A tryptophan on a β-strand, among aliphatic side chains and several arginines, marks the binding site on this TIGR02466 family protein from Sphingomonas. The structures and outcomes described here came from computation, and no affinity was measured.

Target sequence: MLDRGGAAAAKLADLATKAAVRLSTFEGRDAKALDWTVKMWANISPPGALNMSHAHPGVLWAAVYYVDMGGASAEDGGELFFEDPRFPVPLMRMPGFRMLGIDGQPQVHERRWPTRAGDLVLFPAWLRHGVRPHGGSRDRISVAMNIDVRG

Starting 71-residue minibinder: DEFLDELDAALKDIYDGDDDDDDIKKLAKKANVIIVAYNANTGKLRLFFWGPNFGYEKEYTKEELEKLKKR

This is the structural model for those sequences.
Amino acid sequence: MLDRGGAAAAKLADLATKAAVRLSTFEGRDAKALDWTVKMWANISPPGALNMSHAHPGVLWAAVYYVDMGGASAEDGGELFFEDPRFPVPLMRMPGFRMLGIDGQPQVHERRWPTRAGDLVLFPAWLRHGVRPHGGSRDRISVAMNIDVRG
Amino acid sequence: DEFLDELDAALKDIYDGDDDDDDIKKLAKKANVIIVAYNANTGKLRLFFWGPNFGYEKEYTKEELEKLKKR
Repeated sequence: MLDRGGAAAAKLADLATKAAVRLSTFEGRDAKALDWTVKMWANISPPGALNMSHAHPGVLWAAVYYVDMGGASAEDGGELFFEDPRFPVPLMRMPGFRMLGIDGQPQVHERRWPTRAGDLVLFPAWLRHGVRPHGGSRDRISVAMNIDVRG
Repeated sequence: DEFLDELDAALKDIYDGDDDDDDIKKLAKKANVIIVAYNANTGKLRLFFWGPNFGYEKEYTKEELEKLKKR
């Protein structure tokens, strides 16, 4: 399936992989010599669609490229969000309570990432993430990638 | 590719140099999560560094990235 995406899909996968290599090391050295692989698929999200918080076990990096926002602006929902891997429980204990970070700012348990057409977003595949309900009137089109290493 | 060159420049800006500029930038060196977003339409690059007790975000415009690449 992904092999039929043509030159544009191949360029996108290549860019995402090269960025992942730049953010990776293996045994204290840069990781470009590893045998990198990409699995790539399109997501078509109708109005109201969402994804529950999840992670991609067994792969190293994940990426998403946003092709068409389905008429949504940044305020219409549908944003990507990331969860703090360490602290899901304290905010459930007492909503509104925040521990301060060592930078003096309130710690966050979730980071919302407003997305727009043309965004390529790259993050560790083990990081829990989801997509909030799509508030646009048309289908949102994005391309997801799992970036891994053979062997 | 202009994105990859810009990513290299931004990473150098964050990681290369002394720790005396900003306590928050020092913490970026100790992050265990990095999120990178690049917009092909605007040329804007956003980096987010997330560690045990901190989050640090840096946003670069296309103009800023062009200046960084000239260094």

In the starting model, the binder's first strand paired with the backbone of target Leu120 and Leu122, its sheet covered target Trp113, and its first helix lay along the target helix spanning Leu15 to Leu23. All mutations were in the binder. Each design was built on and compared with the reference, the best sequence up to that point.

## Design 1

I34V with A40L was predicted to bind better. In the loop after the first strand, binder Leu40 kept the backbone hydrogen bond to target Gly118 and reached Tyr65, which alanine had not. Within the strand, Val34 only grazed target Leu23 and Trp61, where isoleucine had rested. The added nonpolar contact plausibly helped, although neither mutation was tested alone. This design became the reference.

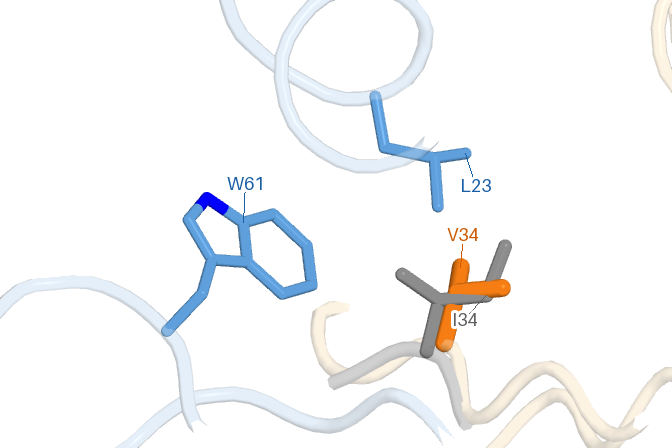
I34V beside target Leu23 and Trp61, with the old side chain gray, the new one orange and target residues blue. Only one of the repeated predictions is pictured each time, with dashes for its possible hydrogen bonds; the description keeps to bonds found in a majority of the models.

## Design 2

The modelled grip of the D1S, I35V, G55T variant tightened. In the first strand, binder Val35 stayed against target Phe82 and Trp113 but gave up Phe123 and Leu127. The terminal Ser1 and third-strand Thr55 made only marginal contact. Binder Trp50 gained target His109, so a resettling of the sheet may have contributed. All three mutations were carried forward.

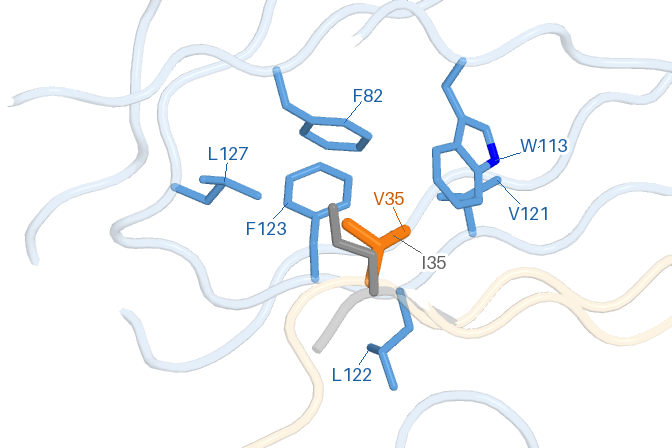
I35V among target Phe82, Trp113, Phe123 and Leu127.

## Design 3

Predicted binding, given G51Q and N53S, dropped sharply. Both lay in the loop after the second strand. The binder backbone had hydrogen-bonded to target Arg86 from Gly51 and to Ile102 from Asn53, and both bonds disappeared. Glycine and asparagine readily adopt turn conformations that other residues disfavor, so the replacements may have distorted the loop. The reference was kept.

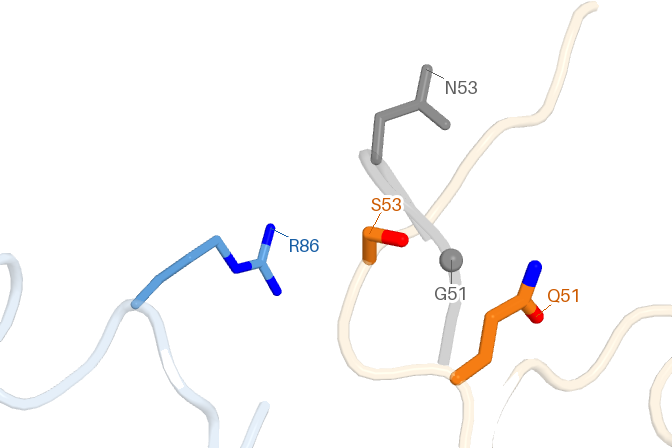
G51Q and N53S near target Arg86, with the old binder superposed on the new pose.

## Design 4

Bearing L11I and V36I, the binder was expected to bind less strongly. Binder Ile36 kept its strand pairing and added contact with target Leu23 and Leu122, but Ile11, in the first helix, largely lost leucine's hold on Leu23. Isoleucine branches close to the backbone and may have suited this helical position less well. Neither mutation was retained.

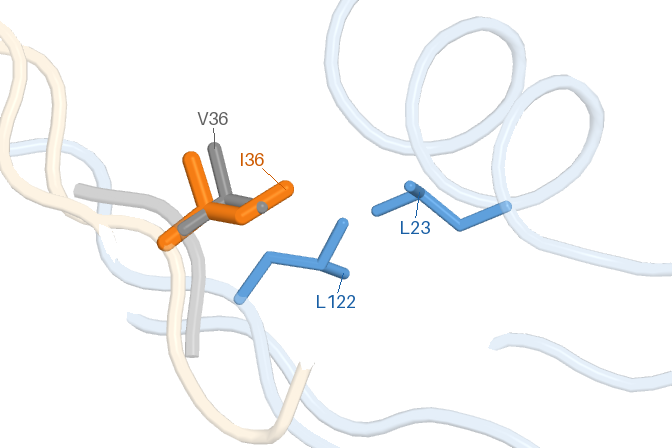
V36I beside target Leu23 and Leu122.

## Design 5

For N32I with A37S, the prediction was no appreciable difference. In the first strand, binder Ser37 hydrogen-bonded to target Trp113 but lost alanine's contact with Val121, perhaps an even trade. Ile32 merely brushed target Pro85 and Trp126, where asparagine had made no lasting contact. The reference stood.

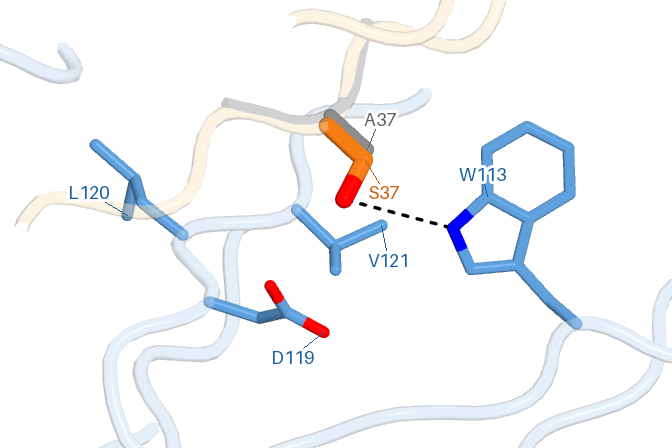
A37S with target Trp113 and Val121.

## Design 6

With A37S and N41E, the computed grip neither tightened nor loosened appreciably. Binder Ser37 again bonded to target Trp113, while loop residue Glu41 replaced asparagine's hydrogen bond to the target Ala117 backbone with a contact on Gly118. Serine thus appeared tolerated at position 37 in both settings, but it was not adopted.

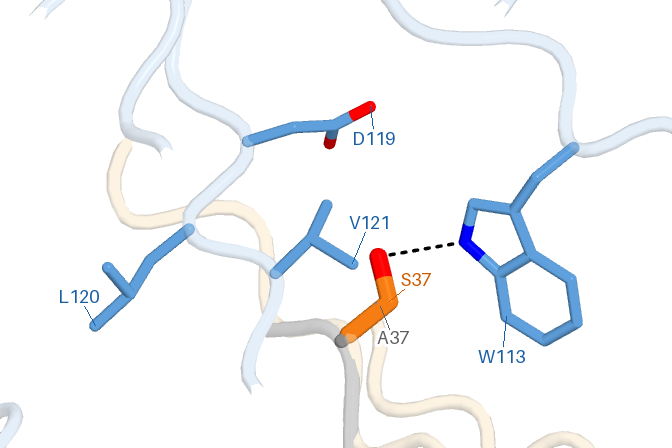
A37S beside target Trp113, Asp119 and Val121.

## Design 7

Given L4Y and R46V, predicted binding stayed about level. In the first helix, binder Tyr4 kept target Lys18 and Arg22 but lost Leu15 and Ala19; new contacts from neighboring helix residues may have compensated. In the second strand, Val46 touched target Trp113 as arginine had, suggesting that this contact needed no charge. The reference was unchanged.

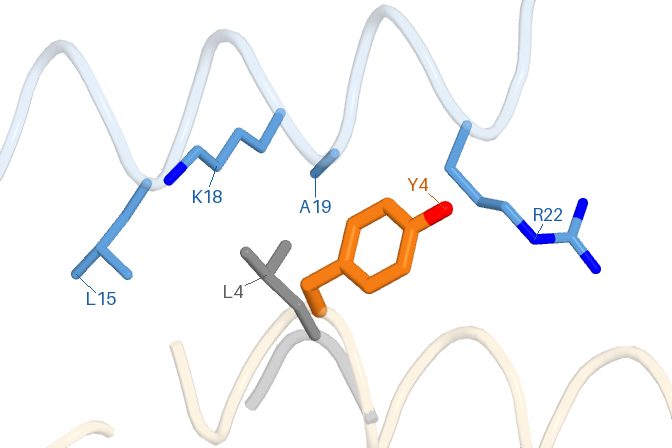
L4Y against target Leu15, Lys18, Ala19 and Arg22.

## Design 8

The binder carrying L11E and V34I was predicted to bind less strongly. Binder Glu11 traded nonpolar contact with target Leu23 for a salt bridge to Arg22, while binder Leu4 and Asp8 lost packing against that arginine. Ile34, like valine, only skimmed the target. An exposed ion pair probably repaid little of the lost hydrophobic contact, and the design was set aside.

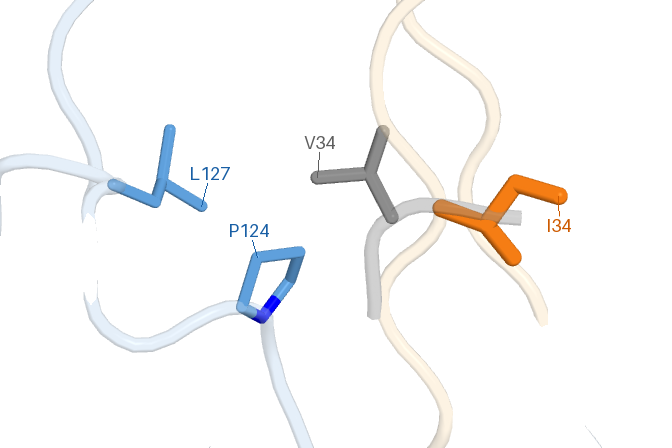
V34I near target Pro124 and Leu127.

## Design 9

V36L with L40F made essentially no difference to the prediction. Binder Phe40 extended beyond target Tyr65 to Leu15 and Leu120, and Leu36 reached target Leu23, with both backbone bonds intact. However, binder Val33 lost Leu23 and Ala37 lost target Val121. The larger side chains seemingly redistributed the packing without improving it, and neither was kept.

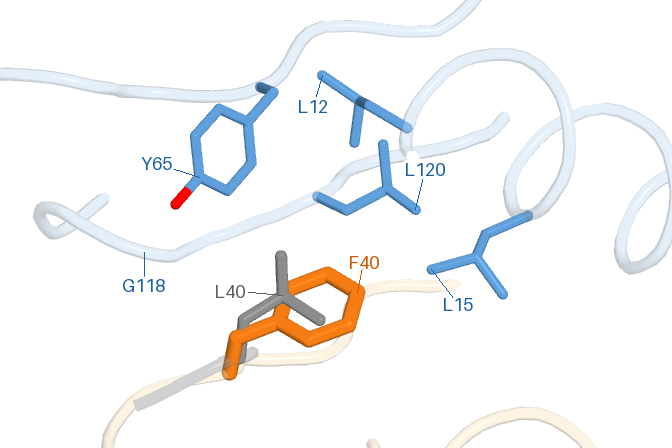
L40F among target Leu15, Tyr65 and Leu120.

## Design 10

The predicted grip of the N39S, N53R, E57K variant loosened. At the end of the first strand, binder Ser39 lost asparagine's hydrogen bonds to target Ala117 and Asp119. In the third strand, Lys57 gave up glutamate's salt bridge to target Arg111. Loop residue Arg53 kept its bond to target Ile102 and added one to the Leu100 backbone, apparently too little to compensate. The reference remained.

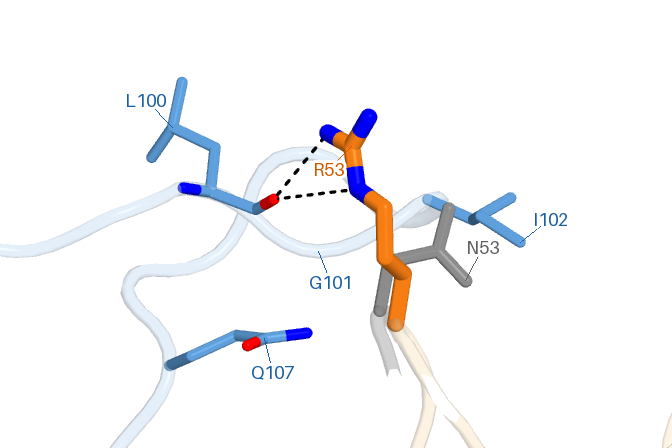
N53R beside target Leu100, Gly101 and Ile102.

## Design 11

With Y38E and P52V, modelled binding fell. Binder Glu38 preserved the strand pairing with target Leu120, and Val52 moved its loop's backbone bond from target Gln107 to Arg86. Binder Asn41 lost its bond to target Ala117. These modest shifts did not clearly explain the result; losing an aromatic ring or a loop-stiffening proline may have affected the binder itself. Both mutations were dropped.

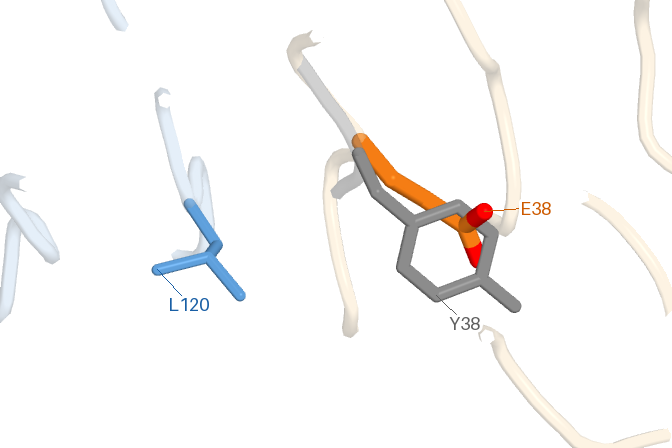
Y38E next to target Leu120.

## Design 12

Bearing E6F and V33A, the binder was computed to bind more strongly. Near the start of the first strand, binder Ala33 lay against target Pro124, Trp126 and Leu127, whereas valine had touched Leu23. Binder Val35 also regained target Phe123. Position 6, in the first helix, made no lasting contact as either residue. The smaller alanine may have let the strand seat more closely, though an indirect effect of Phe6 could not be excluded. This became the reference.

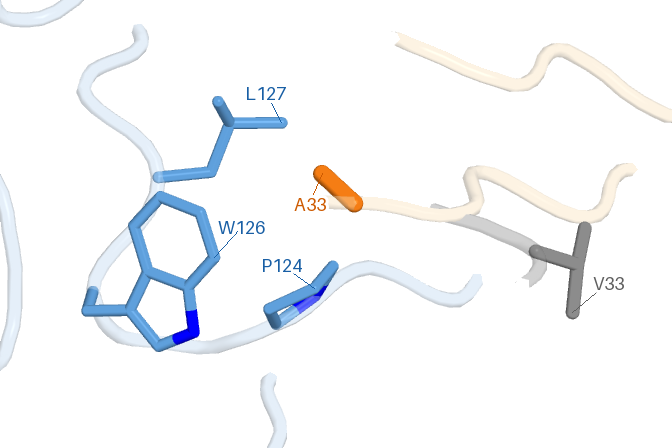
V33A with target Pro124, Trp126 and Leu127, the old binder superposed on the new pose.

## Design 13

The prediction for L7K with F48N was much worse. In the second strand, binder Phe48 had covered target Arg111 and Trp113, but asparagine touched only the tryptophan. In the first helix, Lys7 brought a charge against target Ala19 and Leu23, and binder Leu11 lost Leu23. Two hydrophobic patches were probably weakened at once. The design was not carried forward.

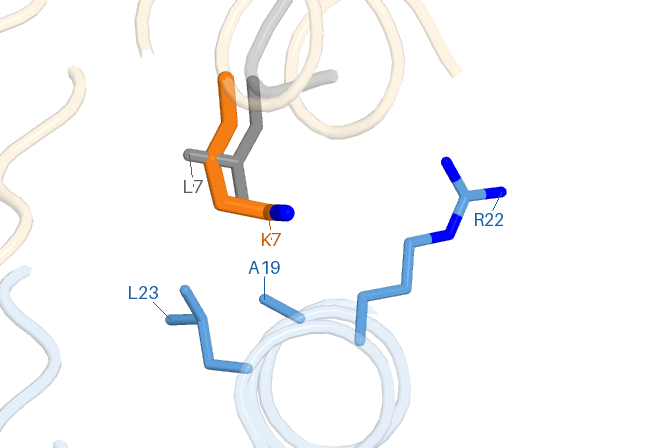
L7K facing target Ala19, Arg22 and Leu23.

## Design 14

The grip of the V35D, R46L variant was predicted to loosen. Binder Asp35 retained target Phe123 but lost Phe82 and Trp113. Leu46 still touched Trp113 and removed a like-charge approach to target Arg111. Since another aliphatic residue had been tolerated at position 46, a carboxylate among aromatic rings was the likelier cause. The reference was retained.

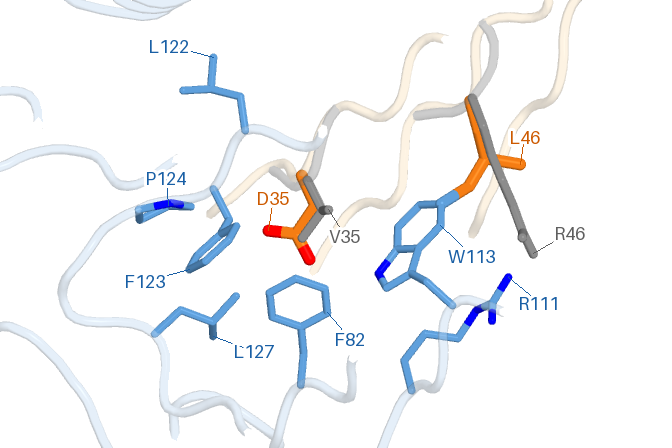
V35D and R46L with target Phe82, Arg111, Trp113 and Phe123.

## Design 15

Given V35Y, V36M and R46D, computed binding declined. Binder Tyr35 reached target Leu127 but lost Trp113, while binder Ala33 lost Leu127 and Phe48 lost target Arg111. Met36 added side-chain contact with target Leu122, and Asp46 touched Trp113 without forming a salt bridge. The bulky tyrosine may have displaced its neighbors, though its effect was not isolated. None was adopted.

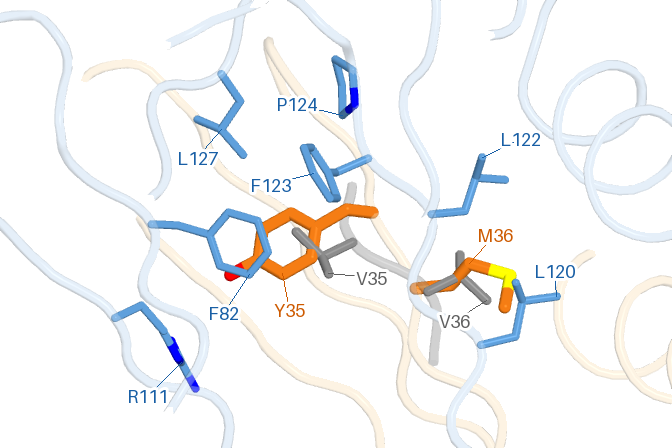
V35Y and V36M near target Phe82, Leu122, Phe123 and Leu127.

## Design 16

With D8E, L11S and E57Y, the binder was expected to bind far less strongly. Binder Glu8 preserved the salt bridge to target Arg22, but Ser11 no longer reached Leu23. Tyr57 lay against target Arg111 and Trp113 in place of glutamate's ion pair. Losing a helix anchor and a salt bridge together could account for the decline. The reference stood.

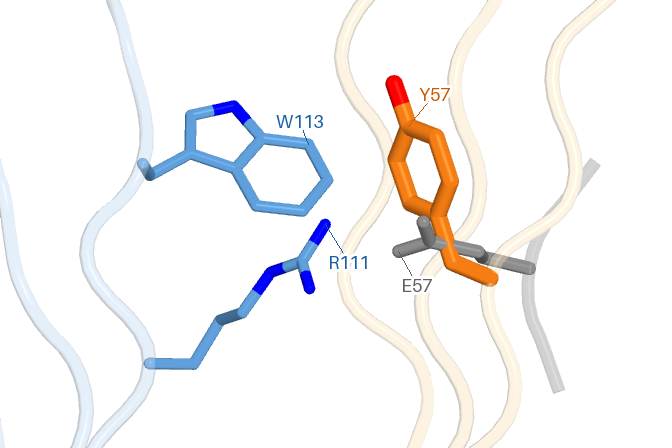
E57Y against target Arg111 and Trp113.

## Design 17

F3H with E57I was predicted to be worse. In the first helix, the smaller, more polar His3 kept target Leu15 but lost Ala19. Binder Ile57 touched target Arg111 and Trp113, again suggesting that nonpolar contact there could not replace the salt bridge. Neither mutation was kept.

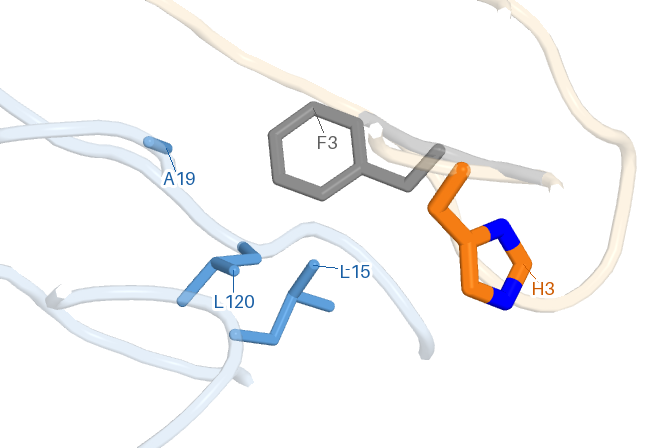
F3H near target Leu15, Ala19 and Leu120.

## Design 18

The modelled grip of the L7E, V35A variant weakened. Binder Ala35 touched the same target aromatics as valine, and Glu7 kept target Ala19 while adding Arg22 without a salt bridge. These contacts explained little, but alanine may have filled the pocket less fully, and glutamate probably suited the nonpolar helix face poorly. The design was set aside.

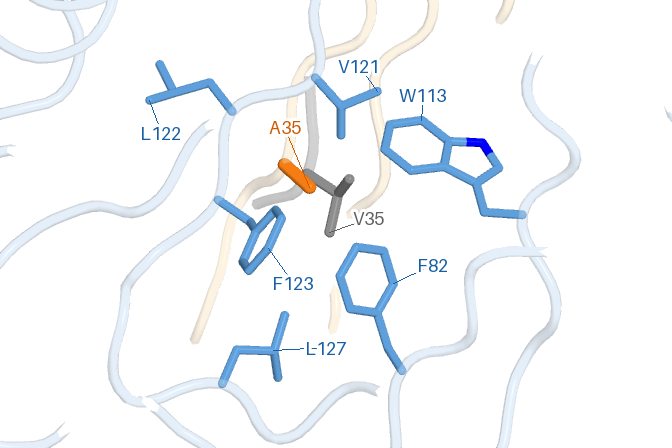
V35A among target Phe82, Trp113 and Phe123.

## Design 19

Predicted binding, given V36S and E57P, dropped steeply. Binder Ser36 maintained the backbone bond to target Leu122, but Pro57 lost the salt bridge to Arg111. Proline lacks an amide hydrogen and serine favors strands less than valine does, so the binder's sheet may also have been destabilized. The reference was unchanged.

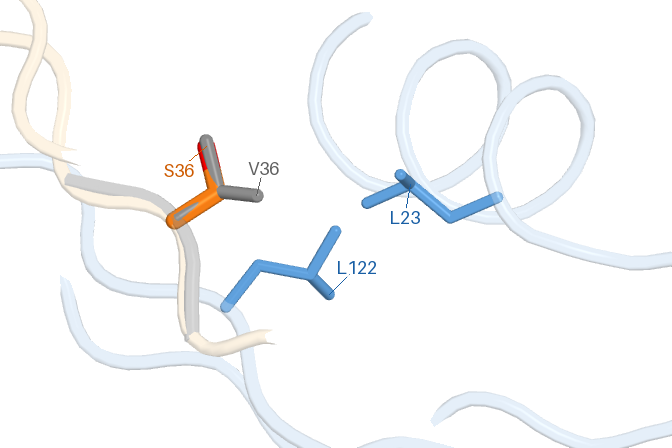
V36S beside target Leu23 and Leu122.

## Final design

Design 12 was the best overall, combining D1S, E6F, V33A, I34V, I35V, A40L and G55T. It was predicted to bind far better than the starting binder, with a confidently modelled interface.

Final sequence: SEFLDFLDAALKDIYDGDDDDDDIKKLAKKANAVVVAYNLNTGKLRLFFWGPNFTYEKEYTKEELEKLKKR

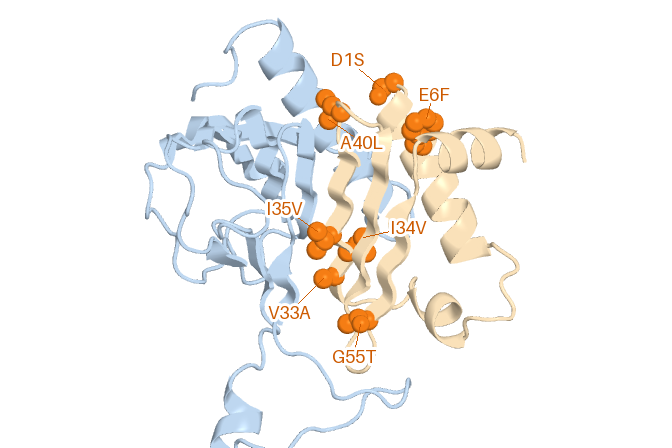
The final complex, with the target pale blue, the binder pale orange and side chains differing from the start shown as orange spheres.

## What the predictions favored

The predictions favored a binder strand paired with target Leu122, Leu120 and Gly118 through binder positions 36, 38 and 40. Compact side chains suited this strand: alanine at 33, valine at 34 to 36, and alanine or serine at 37. Leucine or phenylalanine at 40 reached target Tyr65, and Asn39 supplied hydrogen bonds. Designs with a charged, bulky or very small residue at 35 fared worse.

Around target Trp113, Arg111 and Phe82, the favored binder kept aromatic Phe48 and Trp50, together with Glu57; every design that replaced this glutamate had weaker predicted binding. Against the target helix, it used hydrophobic residues at 3, 4, 7 and 11, with Asp8 pairing with target Arg22. The changes to avoid were charges at binder positions 7 and 11, loss of Leu11 or Phe48, proline in the sheet and disruption of the Gly51 to Asn53 loop. Because mutations always came in combination, these preferences remained inferences.